The target was bS6, a protein of the small ribosomal subunit, from Anaplasmataceae. The site on it combined two helical segments, a set of strand residues and the neighbouring loops.

Target sequence: MPLYEFTFIAQQGLTQYELEGLVKGLSSLLTKNGAELLKYEYWGLLDFAYTIDKMNKGHYCMIYIKATPSSMDEFKRKVRLNEDVLRFLCLKKDKLPKGDSLMIQANQV

The binder was an antibody Fv, starting from: VH: QVQLVQSGAEVKKPGASVKVSCKAFGYTFTNYYIHWVRQAPGQGLEWVGWINPNSGGTNYAQKFQGRVTMTRDTSISTAYMELSRLRSDDTAVYYCARAGVGKTSGNAFGYWGQGTMVTVSS VL: DIQMTQSPSSVSASVGDRVTIACRASQSVKNYLNWYQQRPGKAPQLLIYAASRLHSGVPSRFSGSGSGTDFTLTINSLQPEDFATYYCQQTYSRPLTFGGGTKLEIK

All structures and binding outcomes described here were computed, and none was measured. Numbering runs sequentially along each chain rather than following an antibody scheme. Binder residues are marked VH or VL, and unmarked residues belong to the target.

In the starting design, VL covered the helix carrying Gln16, Tyr17, Glu18 and Glu20, and reached Asn107 and Gln108. VH met the loop at Gln12 and Gly13, along with Leu46, Asp47, Met55 and Lys57. Each mutant was made from, and compared with, the best design so far, called the template.

Changing VH asparagine 31 to leucine was predicted to weaken binding greatly. The asparagine, in CDR-H1, had hydrogen-bonded to Gln12 through its backbone, and the mutant could not be placed reliably. Leucine has the same backbone groups, so that bond alone did not explain the loss.

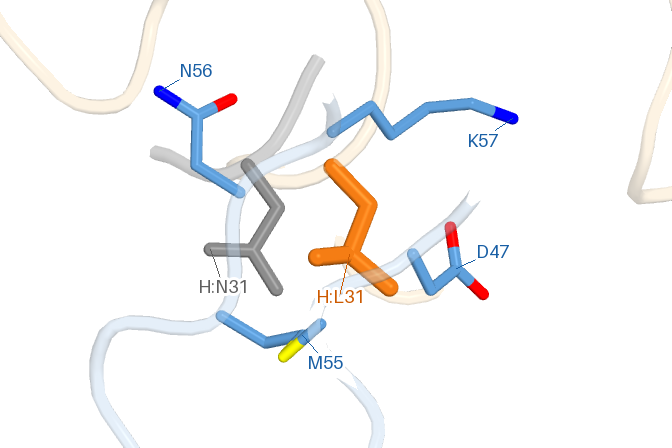
VH asparagine 31 (gray) to leucine (orange), with the target's Asp47, Met55, Asn56 and Lys57 in blue. Only one of the repeated predictions is pictured each time, with dashes for its possible hydrogen bonds; the discussion ignores those that don't recur across predictions.

With VH lysine 103 changed to glutamate, predicted affinity fell. This CDR-H3 lysine had rested against Leu46, whereas the mutant's pose was uncertain. Glutamate offers less hydrocarbon for packing, and its charge may have been unwelcome near Asp47.

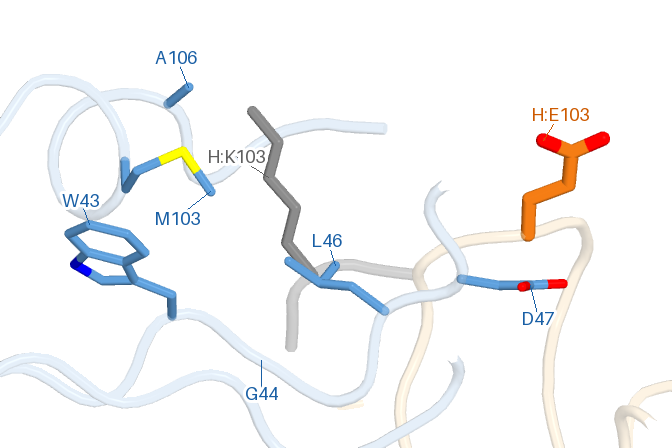
VH lysine 103 to glutamate, overlaid on the template's pose near Trp43, Leu46 and Asp47.

The edit of VH glycine 106 to phenylalanine reduced predicted binding. The glycine, also in CDR-H3, had only grazed Leu45, and no dependable pose emerged for the mutant. A rigid ring may have been hard to accommodate there.

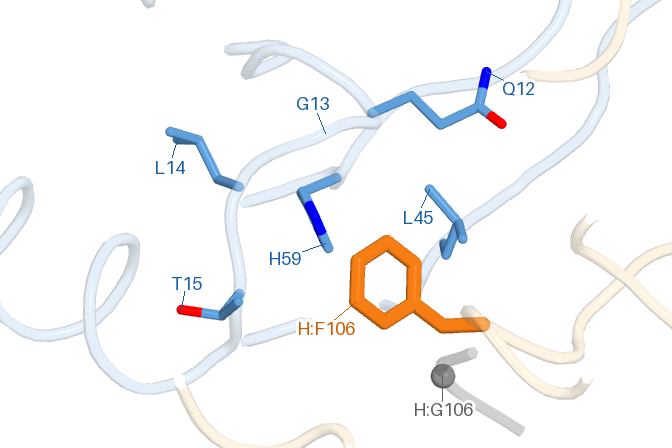
VH glycine 106 to phenylalanine, with Gln12, Gly13, Leu45 and His59.

When VL tyrosine 92 was changed to histidine, the modelled interface deteriorated sharply. This CDR-L3 tyrosine had made backbone hydrogen bonds with Gln16 and Tyr17, lain against both and Glu20, and hydrogen-bonded to Glu20. The mutant had no clear placement, suggesting that the smaller, more polar ring could not cover the helix in the same way.

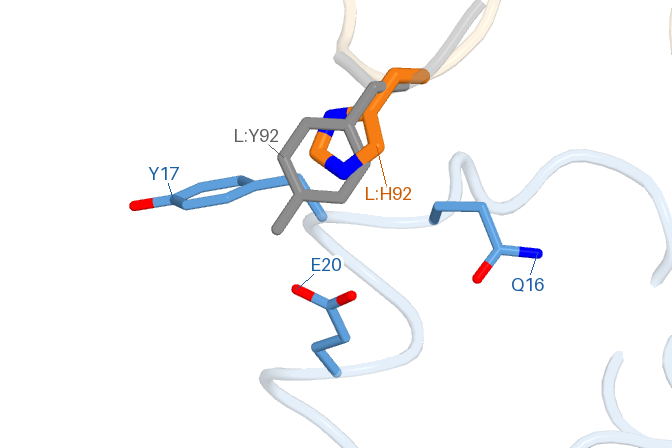
VL tyrosine 92 to histidine, with Gln16, Tyr17 and Glu20.

Changing VH glycine 106 to glutamate left predicted binding essentially unchanged. Glutamate packed against Leu45 and His59, VH Lys103 gained a backbone bond with Leu45, and VL Ser93 met Tyr17. Hydrogen bonds from VH Tyr32 to Asp47 and VH Tyr33 to Gln12 disappeared, perhaps cancelling those gains. The edit was not kept.

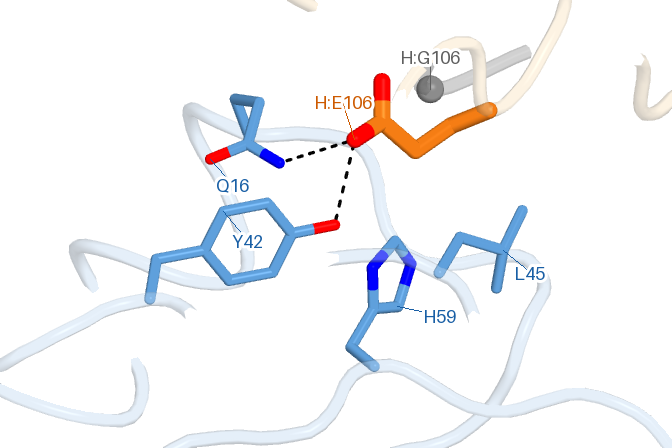
VH glycine 106 to glutamate, with Gln16, Tyr42, Leu45 and His59.

The edit of VL tyrosine 32 to phenylalanine was predicted to strengthen binding. Without its hydroxyl, this CDR-L1 ring lost a hydrogen bond to Gln16 but stayed against that residue and also met Tyr42. VH Asn107 settled against Leu45. Aromatic packing apparently mattered more here than the polar bond, and the mutant became the template.

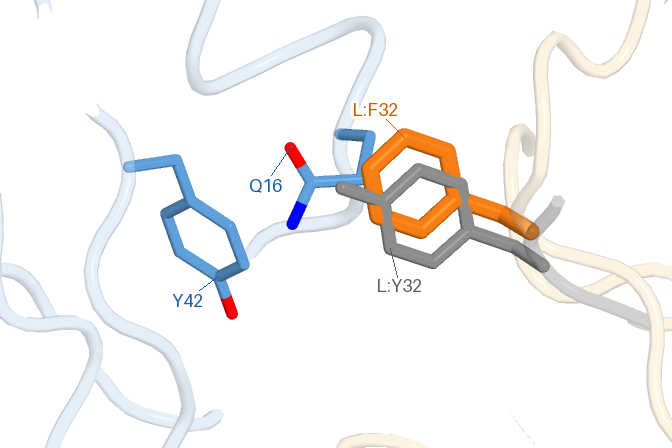
VL tyrosine 32 to phenylalanine, with Gln16 and Tyr42.

With VH asparagine 107 changed to isoleucine, predicted affinity rose. This CDR-H3 position traded its packing against Leu45 for light contact with Gln12, Gly13, Leu14 and Leu45, while the backbone of VH Gly100 gained a hydrogen bond to Lys57. The branched, nonpolar side chain may have helped seat the loop. The edit was carried forward.

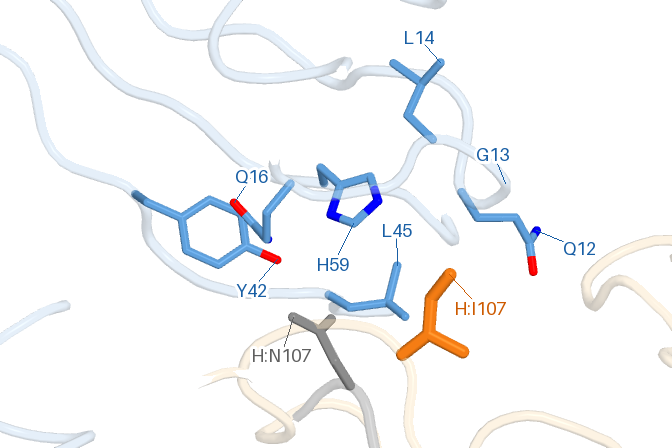
VH asparagine 107 to isoleucine, with Gln12, Gly13, Leu14 and Leu45.

Changing VL arginine 53 to leucine was predicted to impair binding severely. From CDR-L2, the arginine had hydrogen-bonded to the backbone of the target's Asn107. Leucine's shorter side chain has no donor, which may explain why the mutant lacked a reliable pose.

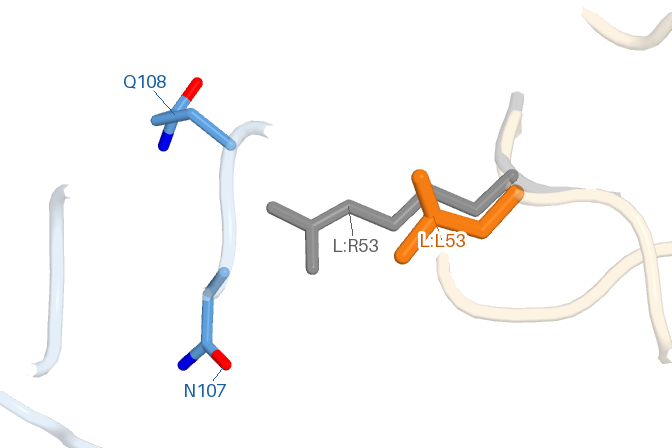
VL arginine 53 to leucine, overlaid on the template's pose beside the target's Asn107 and Gln108.

After the edit of VH glycine 106 to threonine, predicted binding was reduced. In this template the glycine backbone hydrogen-bonded to Tyr42, while threonine lost that bond and merely brushed Leu45. Its branched side chain may have disfavoured the backbone shape required.

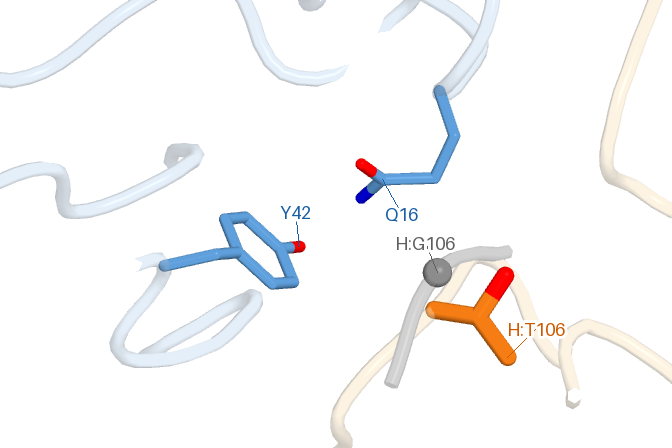
VH glycine 106 to threonine, with Gln16 and Tyr42.

When VH valine 101 was changed to proline, the modelled interface improved. Neither residue made much contact: valine skimmed Lys57, and proline Asp47. Elsewhere, VH Asn31 gained a hydrogen bond to Thr51 and a backbone bond with Asn56, and VH Tyr32 came against Asn56. Bonds from VH Tyr32 to Asp47 and VH Gly100 to Lys57 were lost. Proline may have acted indirectly, shaping CDR-H3 so that CDR-H1 fitted better. This mutant became the template.

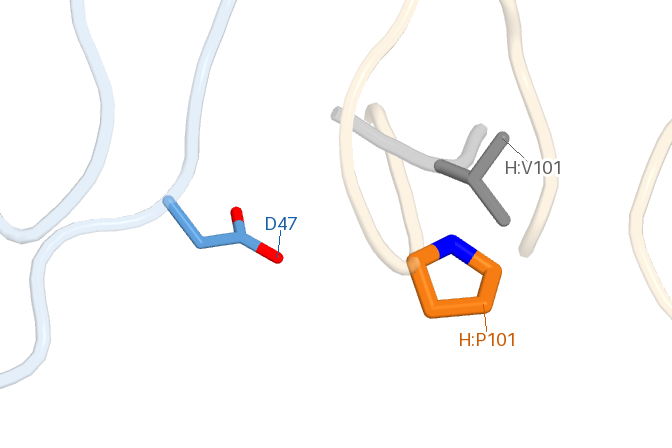
VH valine 101 to proline, with Asp47.

Changing VH tyrosine 33 to leucine was predicted to weaken binding. Leucine kept this CDR-H1 position's backbone bond and packing with Gln12, but lost the hydrogen bond to Gln11 and contact with Gly13 and Met55. VL Arg94 gained a bond to Gly13, while VH Trp50 lost its own, VH Asn31 lost its bond to Thr51, and VH Asn54 left Met55. Leucine seemed too small to span this patch.

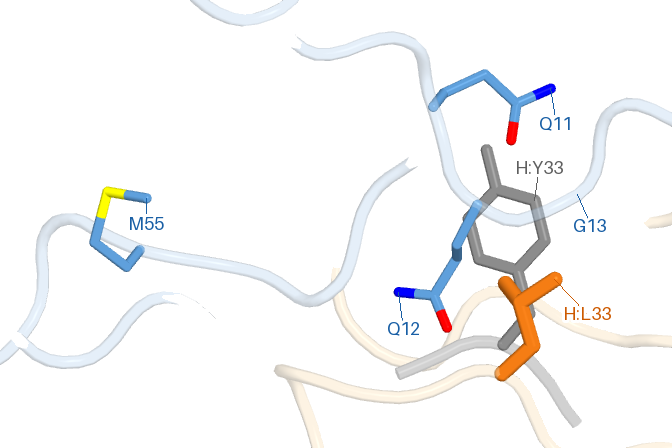
VH tyrosine 33 to leucine, with Gln11, Gln12, Gly13 and Met55.

With VL lysine 30 changed to asparagine, predicted affinity fell steeply. The CDR-L1 lysine had formed a salt bridge with Glu20, and the mutant's placement was unresolved. A short, neutral amide presumably lacked the reach and charge to stand in.

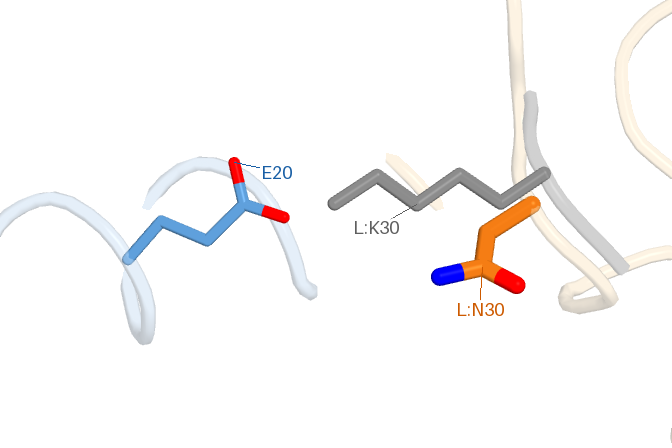
VL lysine 30 to asparagine, overlaid on the template's pose beside Glu20.

The edit of VL serine 93 to glycine left predicted binding about the same. The CDR-L3 serine had leaned on Tyr17, whereas glycine made only glancing contact with Thr15 and Tyr17. That packing apparently contributed little, and the template was retained.

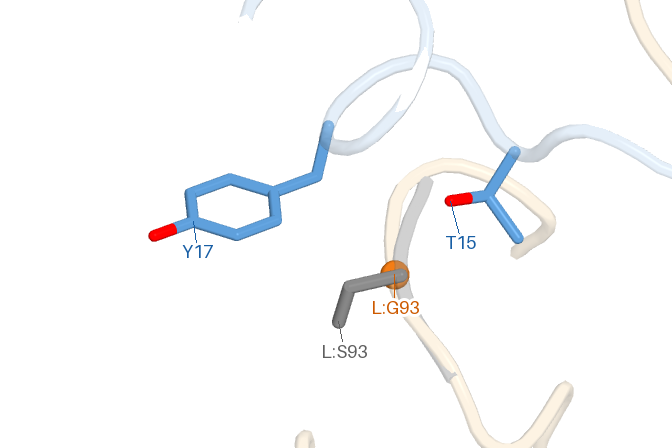
VL serine 93 to glycine, with Thr15 and Tyr17.

The change of VH glycine 106 to glutamate, repeated on the current template, greatly reduced predicted binding. The backbone bond to Tyr42 gave way to faint contact with Leu45. VH Asn31 lost its bond to Thr51, VH Trp50 its bond to Gly13, and VH Ile107 its packing against Gly13. The same edit had been neutral in the starting design, which lacked the Tyr42 bond, suggesting that the loop had since come to depend on glycine.

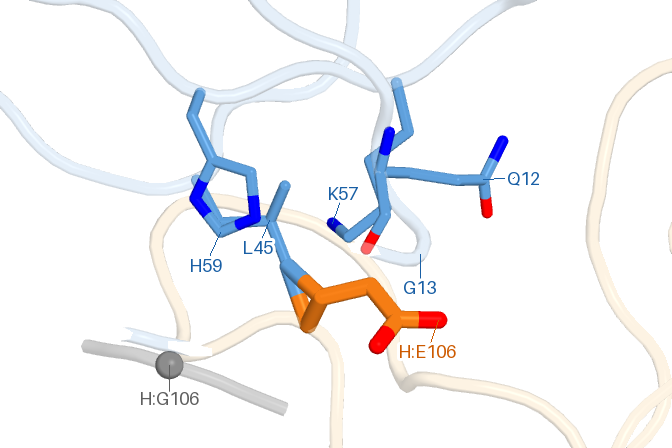
VH glycine 106 to glutamate, with the template overlaid on the mutant's pose near Gly13, Leu45, Lys57 and His59.

When VH tyrosine 33 was changed to proline, the modelled interface deteriorated badly. Of the tyrosine's contacts, only packing against Gln12 survived. VH Asn31 lost its Thr51 bond and its backbone bond with Asn56, and VL Arg94 again replaced VH Trp50 in bonding to Gly13. Proline lacks a backbone amide hydrogen, which probably cost it the Gln12 bond that leucine had preserved.

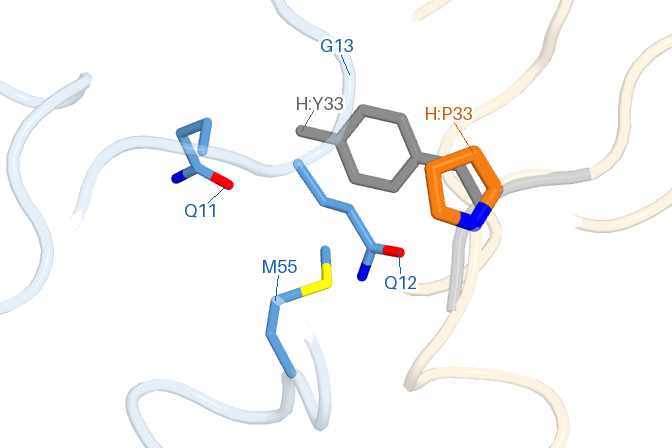
VH tyrosine 33 to proline, with Gln11, Gln12, Gly13 and Met55.

Changing VH glycine 106 to proline was predicted to impair binding heavily. Proline lost the backbone bond and scarcely reached Tyr42 and Leu45. VH Thr104 engaged the target's Asn107 and VH Ser105 bonded with the Leu45 backbone, but VH Asn31 and VH Tyr32 lost contacts on the loop carrying Thr51 and Asn56. A rigid residue here may have reshaped CDR-H3 at the expense of CDR-H1.

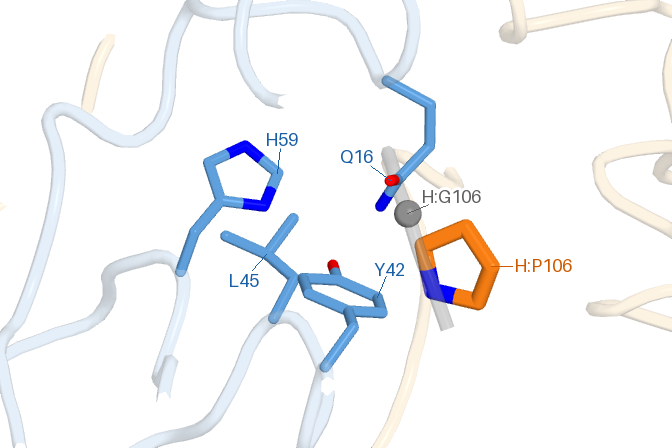
VH glycine 106 to proline, with Gln16, Tyr42, Leu45 and His59.

With VH tyrosine 32 changed to glutamine, predicted binding was roughly unchanged. Glutamine stayed against Lys57 and replaced ring packing at Asn56 with hydrogen bonds to Asp47 and Asn56. However, VH Asn31 lost bonds to Thr51 and Asn56, VH Gly102 lost its bond to Lys57, and VH Arg98 came near the like-charged Lys57. These effects seemed to balance, and the edit was not kept.

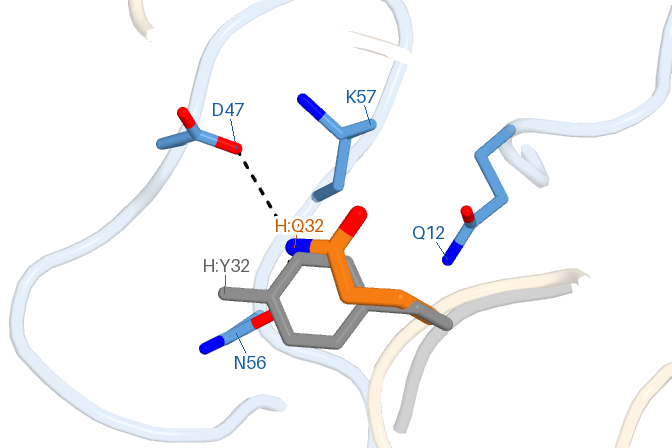
VH tyrosine 32 to glutamine, with Gln12, Asp47, Asn56 and Lys57.

After the edit of VL tyrosine 92 to leucine, predicted affinity fell sharply. The tyrosine had engaged Gln16, Tyr17 and Glu20, whereas the mutant gave no trustworthy pose. Together with the histidine result, this suggested that neither hydrophobic bulk nor a smaller ring was enough.

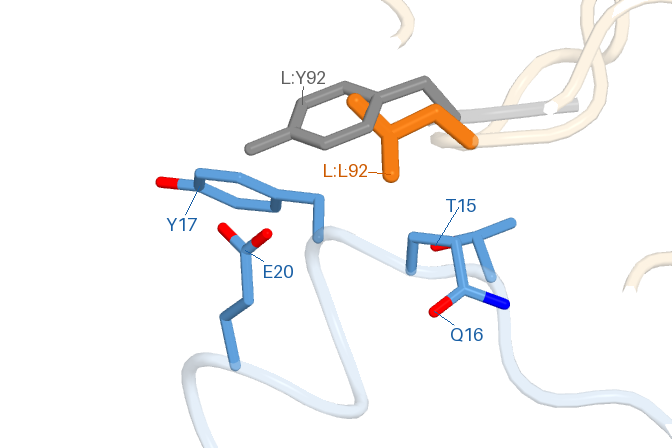
VL tyrosine 92 to leucine, overlaid on the template's pose near Thr15, Gln16, Tyr17 and Glu20.

The best design overall combined VL tyrosine 32 to phenylalanine, VH asparagine 107 to isoleucine and VH valine 101 to proline. Its interface was modelled with confidence, and predicted binding was greatly improved over the start.

Final sequence: VH: QVQLVQSGAEVKKPGASVKVSCKAFGYTFTNYYIHWVRQAPGQGLEWVGWINPNSGGTNYAQKFQGRVTMTRDTSISTAYMELSRLRSDDTAVYYCARAGPGKTSGIAFGYWGQGTMVTVSS VL: DIQMTQSPSSVSASVGDRVTIACRASQSVKNFLNWYQQRPGKAPQLLIYAASRLHSGVPSRFSGSGSGTDFTLTINSLQPEDFATYYCQQTYSRPLTFGGGTKLEIK

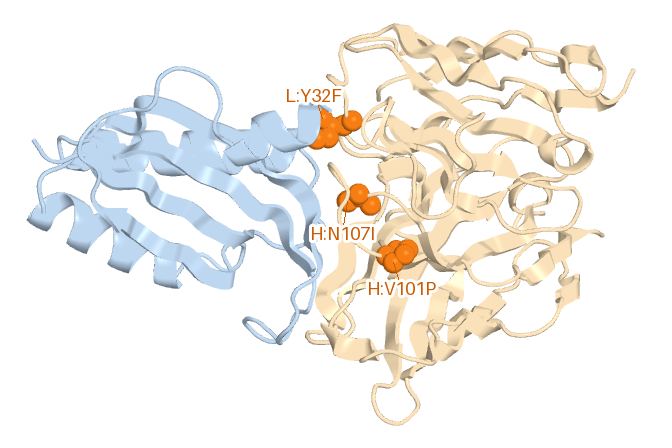
The whole final complex, with the target pale blue, the binder pale orange and the side chains that differ from the start as orange spheres.

Against the helix from Gln16 to Glu20, the predictions favoured tyrosine at VL 92, a positive lysine at VL 30 facing Glu20, and phenylalanine at VL 32 against Gln16 and Tyr42. They also favoured a long hydrogen-bond donor, arginine, at VL 53. The target's loops were best served by polar asparagine at VH 31 and the broad ring of tyrosine at VH 33. In CDR-H3, the preferences were proline at VH 101, lysine at VH 103, glycine at VH 106 and nonpolar isoleucine at VH 107. VL 93 tolerated glycine, and VH 32 glutamine. The predictions argued against shrinking the tyrosines at VL 92 and VH 33, replacing the basic residues at VL 30, VL 53 and VH 103, putting leucine at VH 31, or adding a side chain at VH 106 once its backbone bonded to Tyr42.